# Mutations in a nanobody directed at a Xenorhabdus DUF551 domain-containing protein

Target, a DUF551 domain-containing protein from Xenorhabdus: MTKEIPWVNIQDRMPEKDGGFPPLCLVYYTYIGGYNQPVTGTGYDWWDTNKEQWEEHENNEVTHWCYMDDIPAP

Starting nanobody, numbered sequentially along the chain: EVQLVESGGRLVRTGGSLRLSCAASGFTSSNDEEGWFRQAPGKEREVVAAIYIGFGATWHADSVKGRFTISRDNAKNTVYLQMNSLKPEDTAVYYCAARAKDEETGVPRDYWGQGTQVTVSS

In silico complex, binder last:
Amino acid sequence: MTKEIPWVNIQDRMPEKDGGFPPLCLVYYTYIGGYNQPVTGTGYDWWDTNKEQWEEHENNEVTHWCYMDDIPAP
Amino acid sequence: EVQLVESGGRLVRTGGSLRLSCAASGFTSSNDEEGWFRQAPGKEREVVAAIYIGFGATWHADSVKGRFTISRDNAKNTVYLQMNSLKPEDTAVYYCAARAKDEETGVPRDYWGQGTQVTVSS
């Protein structure tokens, strides 16, 4: 049985605090890199629920996210 | 079960430095998260810094970025908050906290220390 990352589209909902802790997420992002080329990747980032911003990525670069705790075990 | 014991809070002058420690036991996996919260008189408790134990990824609130640093010594199961350039508005009870799954139920649960007082005088 294939285990998939449970991506959430940012258009559907954003991460929420859990027990007052800021949420750490796996993020799927795209930005325009050198030579005007799109760069797509995954990484982790914190969502700042107060500022409504990603800490290390521009908001318009991230299209999908999932909580780190929701990533399925292999 | 997770148990948290803070230490290190005391009176310091503005501009001073202080390191808080939180000795922890019972953490189970890399998905656990630890943090420092603070509560000033008449205010709601707020998160100051957090660390995701497995990756060691850290987060700091804007009000403390560049002044406070969360860190962890995995061998000692101890999380620290290094506080530099202290200001009177940093005066609060500081709590160590963790979010981890309850080993008996598997349900996420928050664990709190008793708190340690930090007072910054002018």
């Amino acid at each position: 049985m294939t285990k998939e990352i449970p991506w959430v589209n940012i258009q559907d909902r954003m991460p929420e605090k859990d027990g007052g802790f800021p949420p750490l997420c796996l993020v799927y992002y795209t930005y325009i890199g050198g030579y005007n080329q799109p760069v797509t990747g995954t990484g982790y980032d914190w969502w700042d629920t107060n500022k409504e911003q990603w800490e290390e990525h521009e908001n318009n670069e991230v299209t999908h996210w999932c909580y780190m705790d929701d990533i399925p075990a292999p | 079960e997770v148990q948290l014991v803070e230490s290190g809070g005391r009176l310091v002058r503005t501009g001073g430095s202080l390191r808080l420690s939180c000795a922890a036991s019972g953490f189970t996996s890399s998905n656990d998260e630890e943090g420092w919260f603070r509560q000033a008189p008449g205010k709601e408790r707020e998160v100051v810094a957090a660390i995701y134990i497995g990756f060691g990824a850290t987060w700091h609130a804007d009000s403390v970025k560049g002044r406070f640093t969360i860190s962890r010594d995995n061998a000692k199961n101890t999380v620290y908050l290094q506080m530099n350039s202290l200001k009177p508005e940093d005066t609060a009870v500081y709590y160590c906290a963790a979010r981890a799954k309850d080993e008996e139920t598997g349900v996420p649960r928050d664990y709190w220390g008793q708190g340690t007082q930090v007072t910054v005088s002018s």

None of these binders has been made or assayed, and all structures and binding outcomes are computed predictions.

## 1. Ala57Ser

Binder Ala57, in CDR2, rests against target Tyr44 and Trp46. The predicted affinity of the Ala57Ser mutant, set against the starting design, comes out about even, and the mutation is not kept. Serine retains both contacts and hydrogen-bonds to Trp46, perhaps only repaying the cost of taking its hydroxyl out of water.

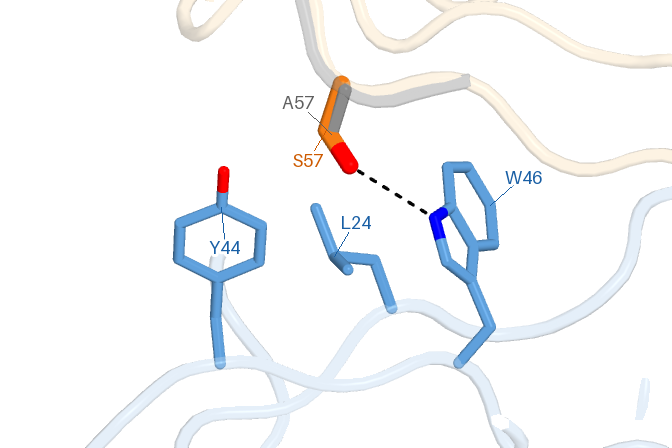
Ala57Ser, with the old side chain in gray, the new in orange, and target Leu24, Tyr44 and Trp46 in blue. These views use one predicted model apiece and draw its polar contacts as dashes; the description keeps to bonds found in a majority of the models.

## 2. Glu34Trp, Tyr52Thr, Ala98Ile

Binder Tyr52 (CDR2) lies against target Leu24, Trp46 and Met68 and hydrogen-bonds to Asp69. Binder Glu34 (CDR1) and Ala98 (CDR3) only graze target Phe21. For this mutant, the interface is predicted to bind worse, so the starting design stands. No reliable complex emerges. Threonine may be too short to replace the ring, though either enlarged side chain could also interfere.

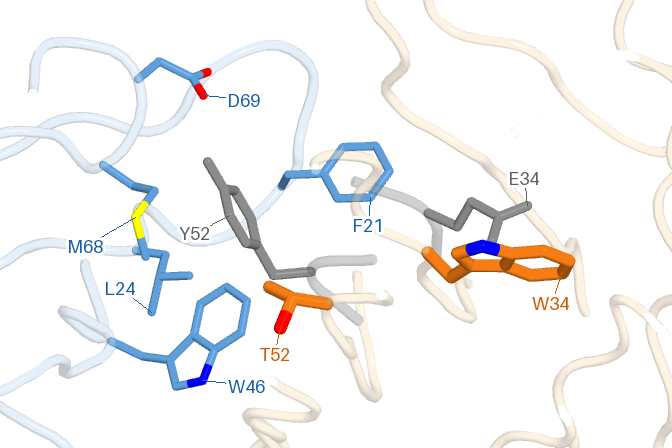
Tyr52Thr and Glu34Trp, with target Phe21, Leu24, Trp46, Met68 and Asp69.

## 3. Ala50Val

Binder Ala50 (CDR2) touches target Pro22. What Ala50Val produces is essentially unaltered predicted binding, and it is set aside. Valine additionally reaches target Phe21 and Trp46, but binder Glu33 and Tyr52 lose Trp46, and Glu33 nears the like-charged target Asp69. The gains and losses probably cancel.

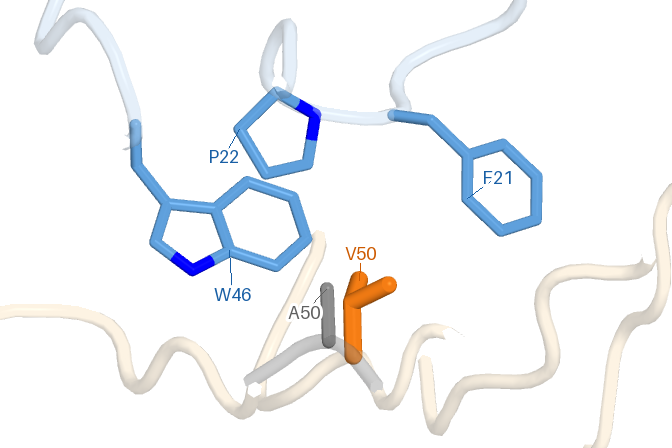
Ala50Val, with target Phe21, Pro22 and Trp46.

## 4. Glu34Met, Phe55Leu, Ala57Ser

Binder Glu34 brushes target Phe21, Phe55 (CDR2) contacts target Met68, and Ala57 meets target Tyr44 and Trp46. The mutant's predicted affinity comes out ahead, and all three mutations enter the running best. Met34 still only brushes Phe21, while Leu55 spans Tyr44 and Met68. Ser57 leaves Tyr44 and hydrogen-bonds to Trp46, which binder Ala50 now also touches. Because Ala57Ser alone makes little difference, the gain probably involves leucine's fit, the removal of a charge at position 34, or the combination.

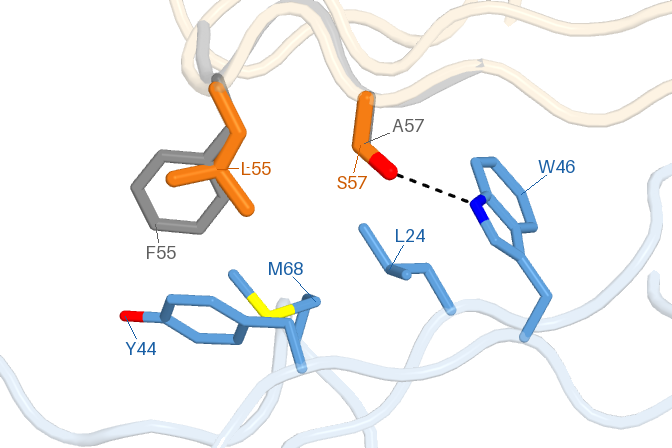
Ala57Ser and Phe55Leu, with target Leu24, Tyr44, Trp46 and Met68.

## 5. Ala50Leu, Tyr52Phe, Arg99His

Binder Ala50 touches target Pro22 and Trp46, and Tyr52 combines nonpolar packing with its bond to target Asp69. Binder Arg99 (CDR3) lies on target Phe21 and holds Asp18 through a salt bridge and a bond to its backbone. The mutant interface is predicted to bind far worse and is discarded. Its placement is uncertain, so crowding by leucine and the loss of polar bonds remain only possible causes.

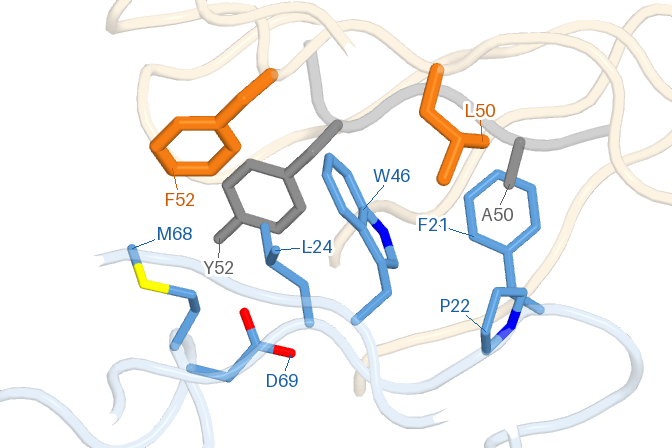
Tyr52Phe and Ala50Leu, with target Phe21, Pro22, Trp46 and Asp69.

## 6. Leu55Trp, Ser57Val, Ala98Glu

Binder Leu55 contacts target Tyr44 and Met68, Ser57 bonds to target Trp46, and Ala98 skims target Phe21. These mutations produce much weaker predicted binding, and none is retained. The modelling settles on no dependable arrangement. Tryptophan's bulk, valine's lack of a hydroxyl or the added negative charge could each contribute.

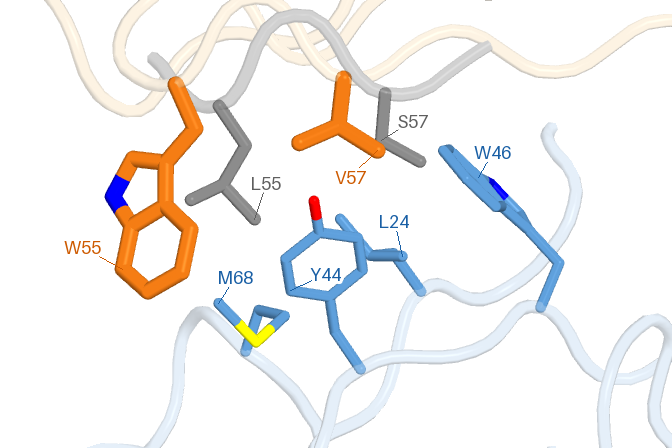
Ser57Val and Leu55Trp, with target Leu24, Tyr44, Trp46 and Met68.

## 7. Ala50Arg, Thr58Val, Trp59Glu

In CDR2, Ala50 and Trp59 both contact target Pro22 and Trp46, and Thr58 makes a backbone hydrogen bond with Trp46. Trp59 also touches and bonds to target Glu55. Predicted affinity comes out far behind the running best, which is unchanged. No trustworthy binding geometry results. Plausibly, arginine is hard to bury on this nonpolar surface, while glutamate removes a broad ring and repels Glu55.

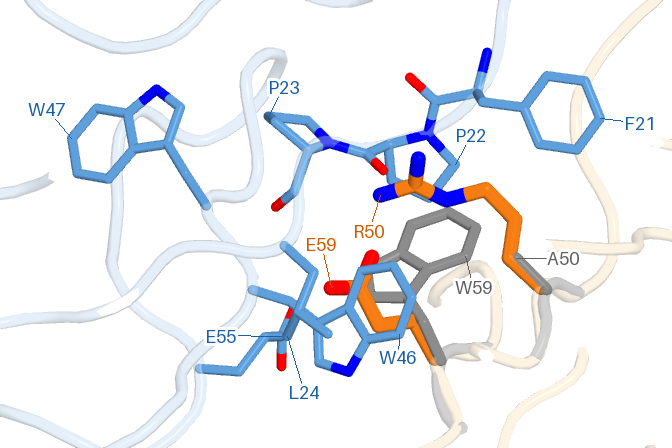
Ala50Arg and Trp59Glu overlaid on the earlier design's pose, with target Phe21, Pro22, Trp46 and Glu55.

## 8. Glu33Leu, Leu55Tyr, Arg99His

Binder Glu33 (CDR1) sits against target Phe21 and Trp46, Leu55 contacts target Tyr44 and Met68, and Arg99 pairs with target Asp18. The mutant interface is predicted to bind much the same and is not adopted. Leu33 adds contact with Asp18, whereas Tyr55 loses Met68. His99 gives up the salt bridge but hydrogen-bonds to Asp18 and touches target Gly19 and Phe21. The salt bridge thus seems replaceable here, possibly because the other mutations compensate.

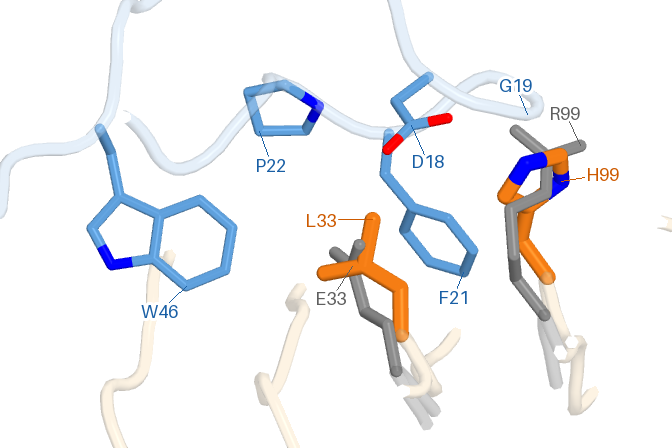
Arg99His and Glu33Leu, with target Asp18, Gly19, Phe21 and Trp46.

## 9. Tyr52Phe, Thr58Arg, Ala97Arg

Binder Tyr52 bonds to target Asp69, Thr58 bonds to target Trp46, and Ala97 (CDR3) abuts target Phe21. The mutations yield weaker predicted binding and are dropped. Phe52 keeps the ring's packing without the Asp69 bond, and Arg58 preserves the backbone bond. Arg97 reaches the backbone of target Gly19, while binder Arg99 loses its bond to the backbone of target Asp18. A long side chain at position 97 may disturb the fit, although its effect is not isolated.

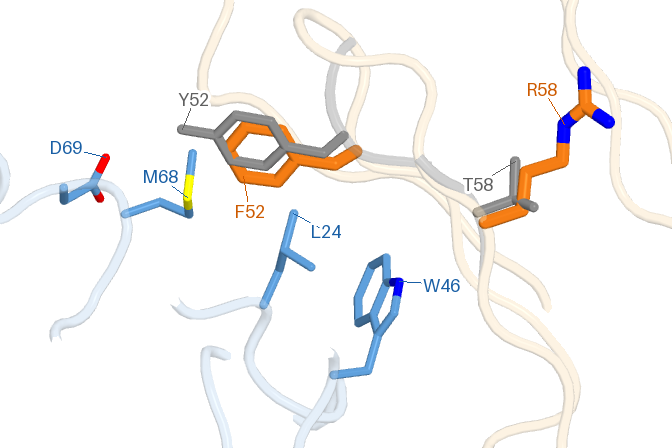
Tyr52Phe and Thr58Arg, with target Leu24, Trp46, Met68 and Asp69.

## 10. Pro108Ile

Binder Pro108 (CDR3) has no persistent contact with the target. The computed affinity of Pro108Ile comes out roughly level with the running best, so proline stays. Isoleucine reaches target Asp69, while binder Leu55 loses target Met68. A hydrocarbon beside a carboxylate probably offers little.

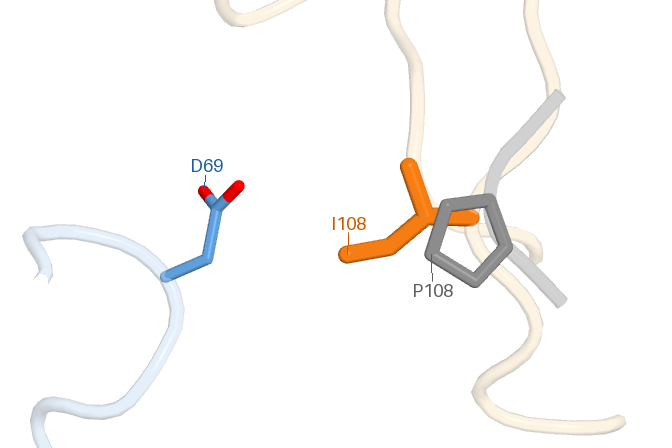
Pro108Ile, with target Asp69.

## 11. Asp110Thr

Binder Asp110 (CDR3) makes only glancing contact with target Gly19 and Phe21. For Asp110Thr, the interface is predicted to bind better, and the mutant becomes the running best. Threonine hydrogen-bonds to the Gly19 backbone, and binder Ala50 gains Phe21. Meanwhile binder Glu33 leaves target Trp46, and Arg99 loses its bond to the backbone of target Asp18. The benefit likely comes from placing a neutral hydrogen-bond donor, instead of a carboxylate, beside a loop that carries its own negative charge.

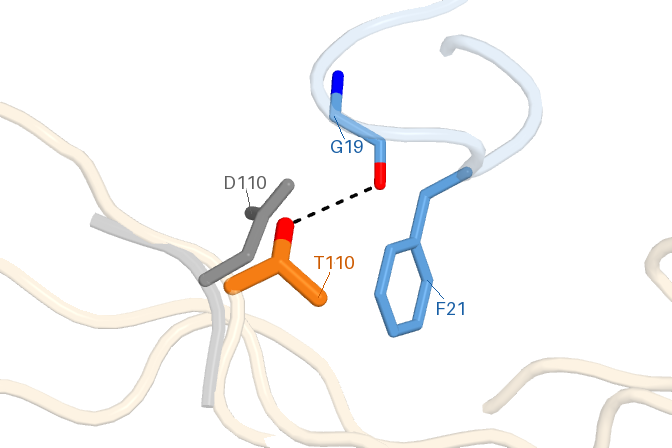
Asp110Thr, with target Gly19 and Phe21.

## 12. Tyr52Trp, Ser57Arg, Arg99Asn

Binder Tyr52 covers target Leu24, Trp46 and Met68, Ser57 bonds to target Trp46, and Arg99 forms a salt bridge with target Asp18. What these mutations produce is weaker predicted binding, and they are not kept. Trp52 and Arg57 both lose Trp46, the arginine lying instead on target Leu24 and Tyr44. Asn99 bonds to the Asp18 backbone but cannot pair with its charge. Losing either the Trp46 contacts or the salt bridge could explain the decline.

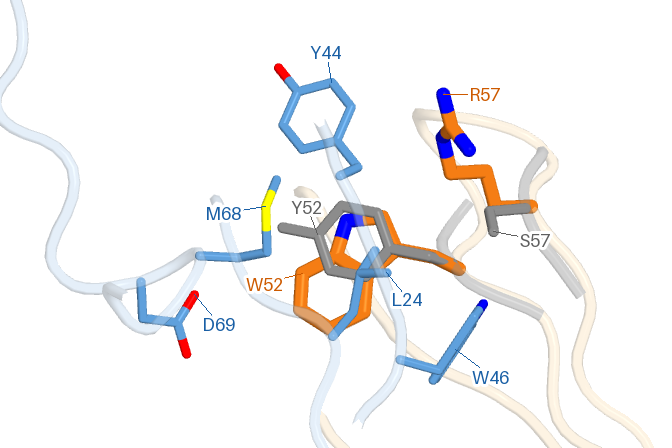
Tyr52Trp and Ser57Arg, with target Leu24, Tyr44, Trp46 and Met68.

## 13. Trp59Val, Ala97Phe, Thr110Leu

Binder Trp59 lies across target Pro22, Trp46 and Glu55, Ala97 meets target Phe21, and Thr110 bonds to target Gly19. Expected affinity falls far behind the running best, and the mutant is discarded. It cannot be placed reliably on the target. Valine offers less surface, phenylalanine may crowd Phe21, and leucine has no hydroxyl, so all three are suspects.

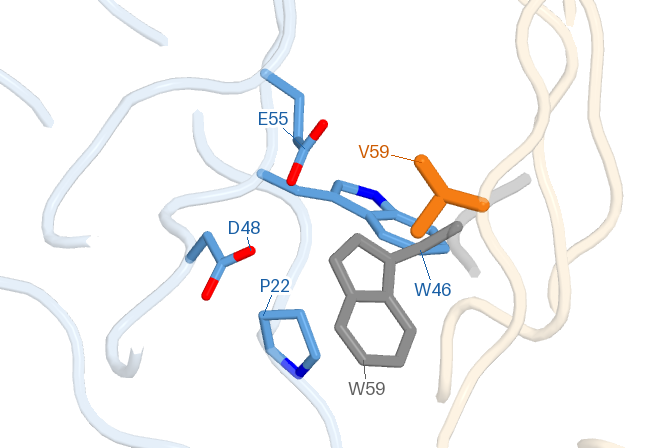
Trp59Val, with target Pro22, Trp46, Asp48 and Glu55.

## 14. Ala97Trp

The methyl group of binder Ala97 sits against target Phe21. For Ala97Trp, the interface is predicted to bind far worse, and alanine remains. No credible bound structure is found. This lone mutation suggests there is little room beside Phe21, consistent with the setbacks of mutants carrying arginine or phenylalanine here.

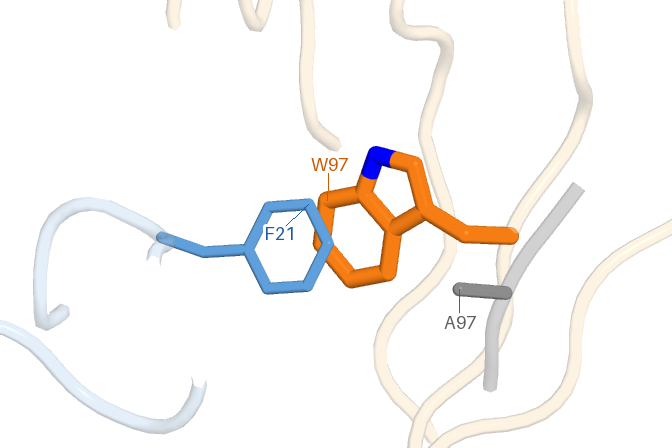
Ala97Trp, with target Phe21.

## 15. Ile53Val

Binder Ile53 (CDR2) makes no lasting target contact. Ile53Val leaves predicted binding about unaltered and is not carried forward. Valine also stays clear of the target, so the missing methyl group presumably matters little.

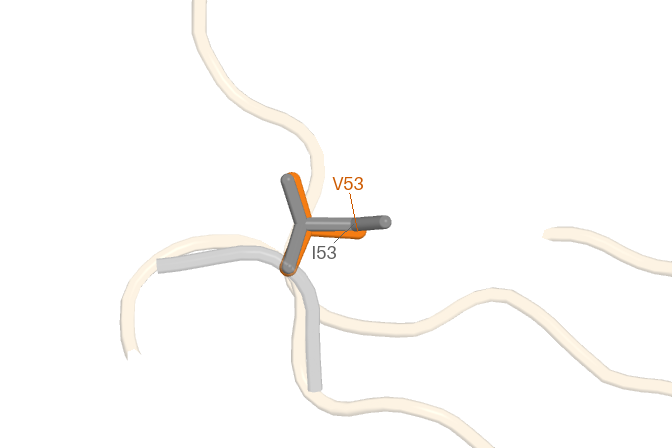
Ile53Val, with no target residue near enough to draw.

## 16. Glu33Thr

Binder Glu33 now rests only on target Phe21. The predicted affinity of Glu33Thr comes out ahead of the running best, and the mutation is kept. Threonine holds the same contact, while binder Trp59 gains target Asp48 and binder Ala50 loses target Pro22. These shifts do not clearly explain the gain. Reduced repulsion from the target's acidic residues is plausible, although Glu33Leu also removes the charge and brings no net benefit alongside its companion mutations.

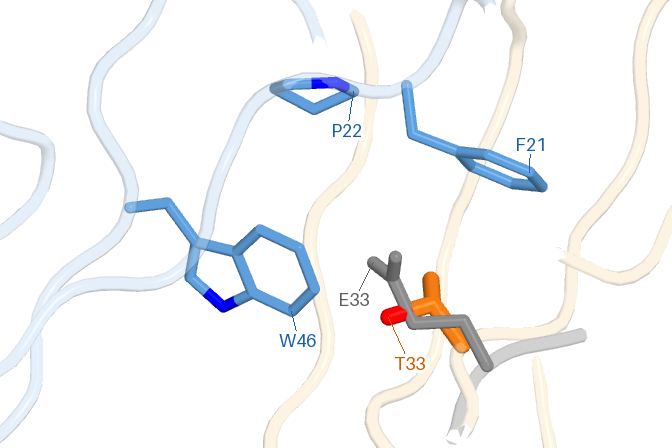
Glu33Thr, with target Phe21, Pro22 and Trp46.

## Final design and target preferences

The overall best design carries Glu33Thr, Glu34Met, Phe55Leu, Ala57Ser and Asp110Thr. Its interface is modelled with confidence, and it is predicted to bind far better than the starting nanobody.

Final sequence: EVQLVESGGRLVRTGGSLRLSCAASGFTSSNDTMGWFRQAPGKEREVVAAIYIGLGSTWHADSVKGRFTISRDNAKNTVYLQMNSLKPEDTAVYYCAARAKDEETGVPRTYWGQGTQVTVSS

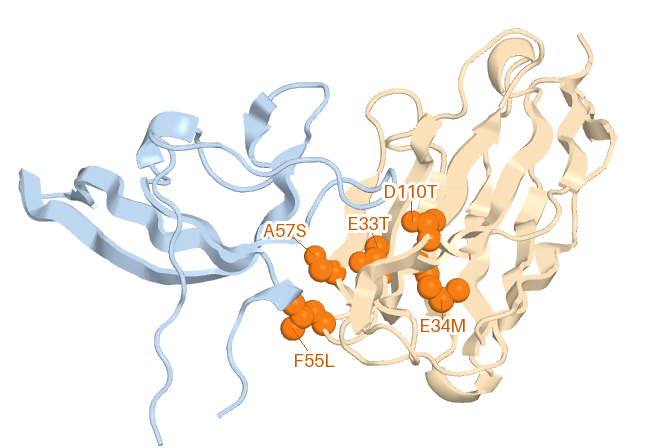
The final complex, with the target in pale blue, the binder in pale orange and the mutated side chains as orange spheres.

The predictions favor a CDR2 that surrounds target Trp46, with aromatic Tyr52 and Trp59, small residues at 50 and 57, and a backbone bond from 58. Binder Leu55 fits beside target Tyr44. Every mutant altering Tyr52 or Trp59 fares worse, though neither is changed alone. The framework contacts are never varied: binder Phe37 and Val47 cover target Gly20 to Pro22, and binder Asp62 and Lys65 form salt bridges with target Lys51 and Glu55, respectively.

Along the target loop from Asp18 to Phe21, the predictions favor neutral threonines at binder positions 33 and 110, alanine at 97, and a partner for Asp18, such as arginine, at 99. They disfavor bulk at 97, acidic side chains at 33 and 110, and combinations that strip CDR2 contacts from target Trp46.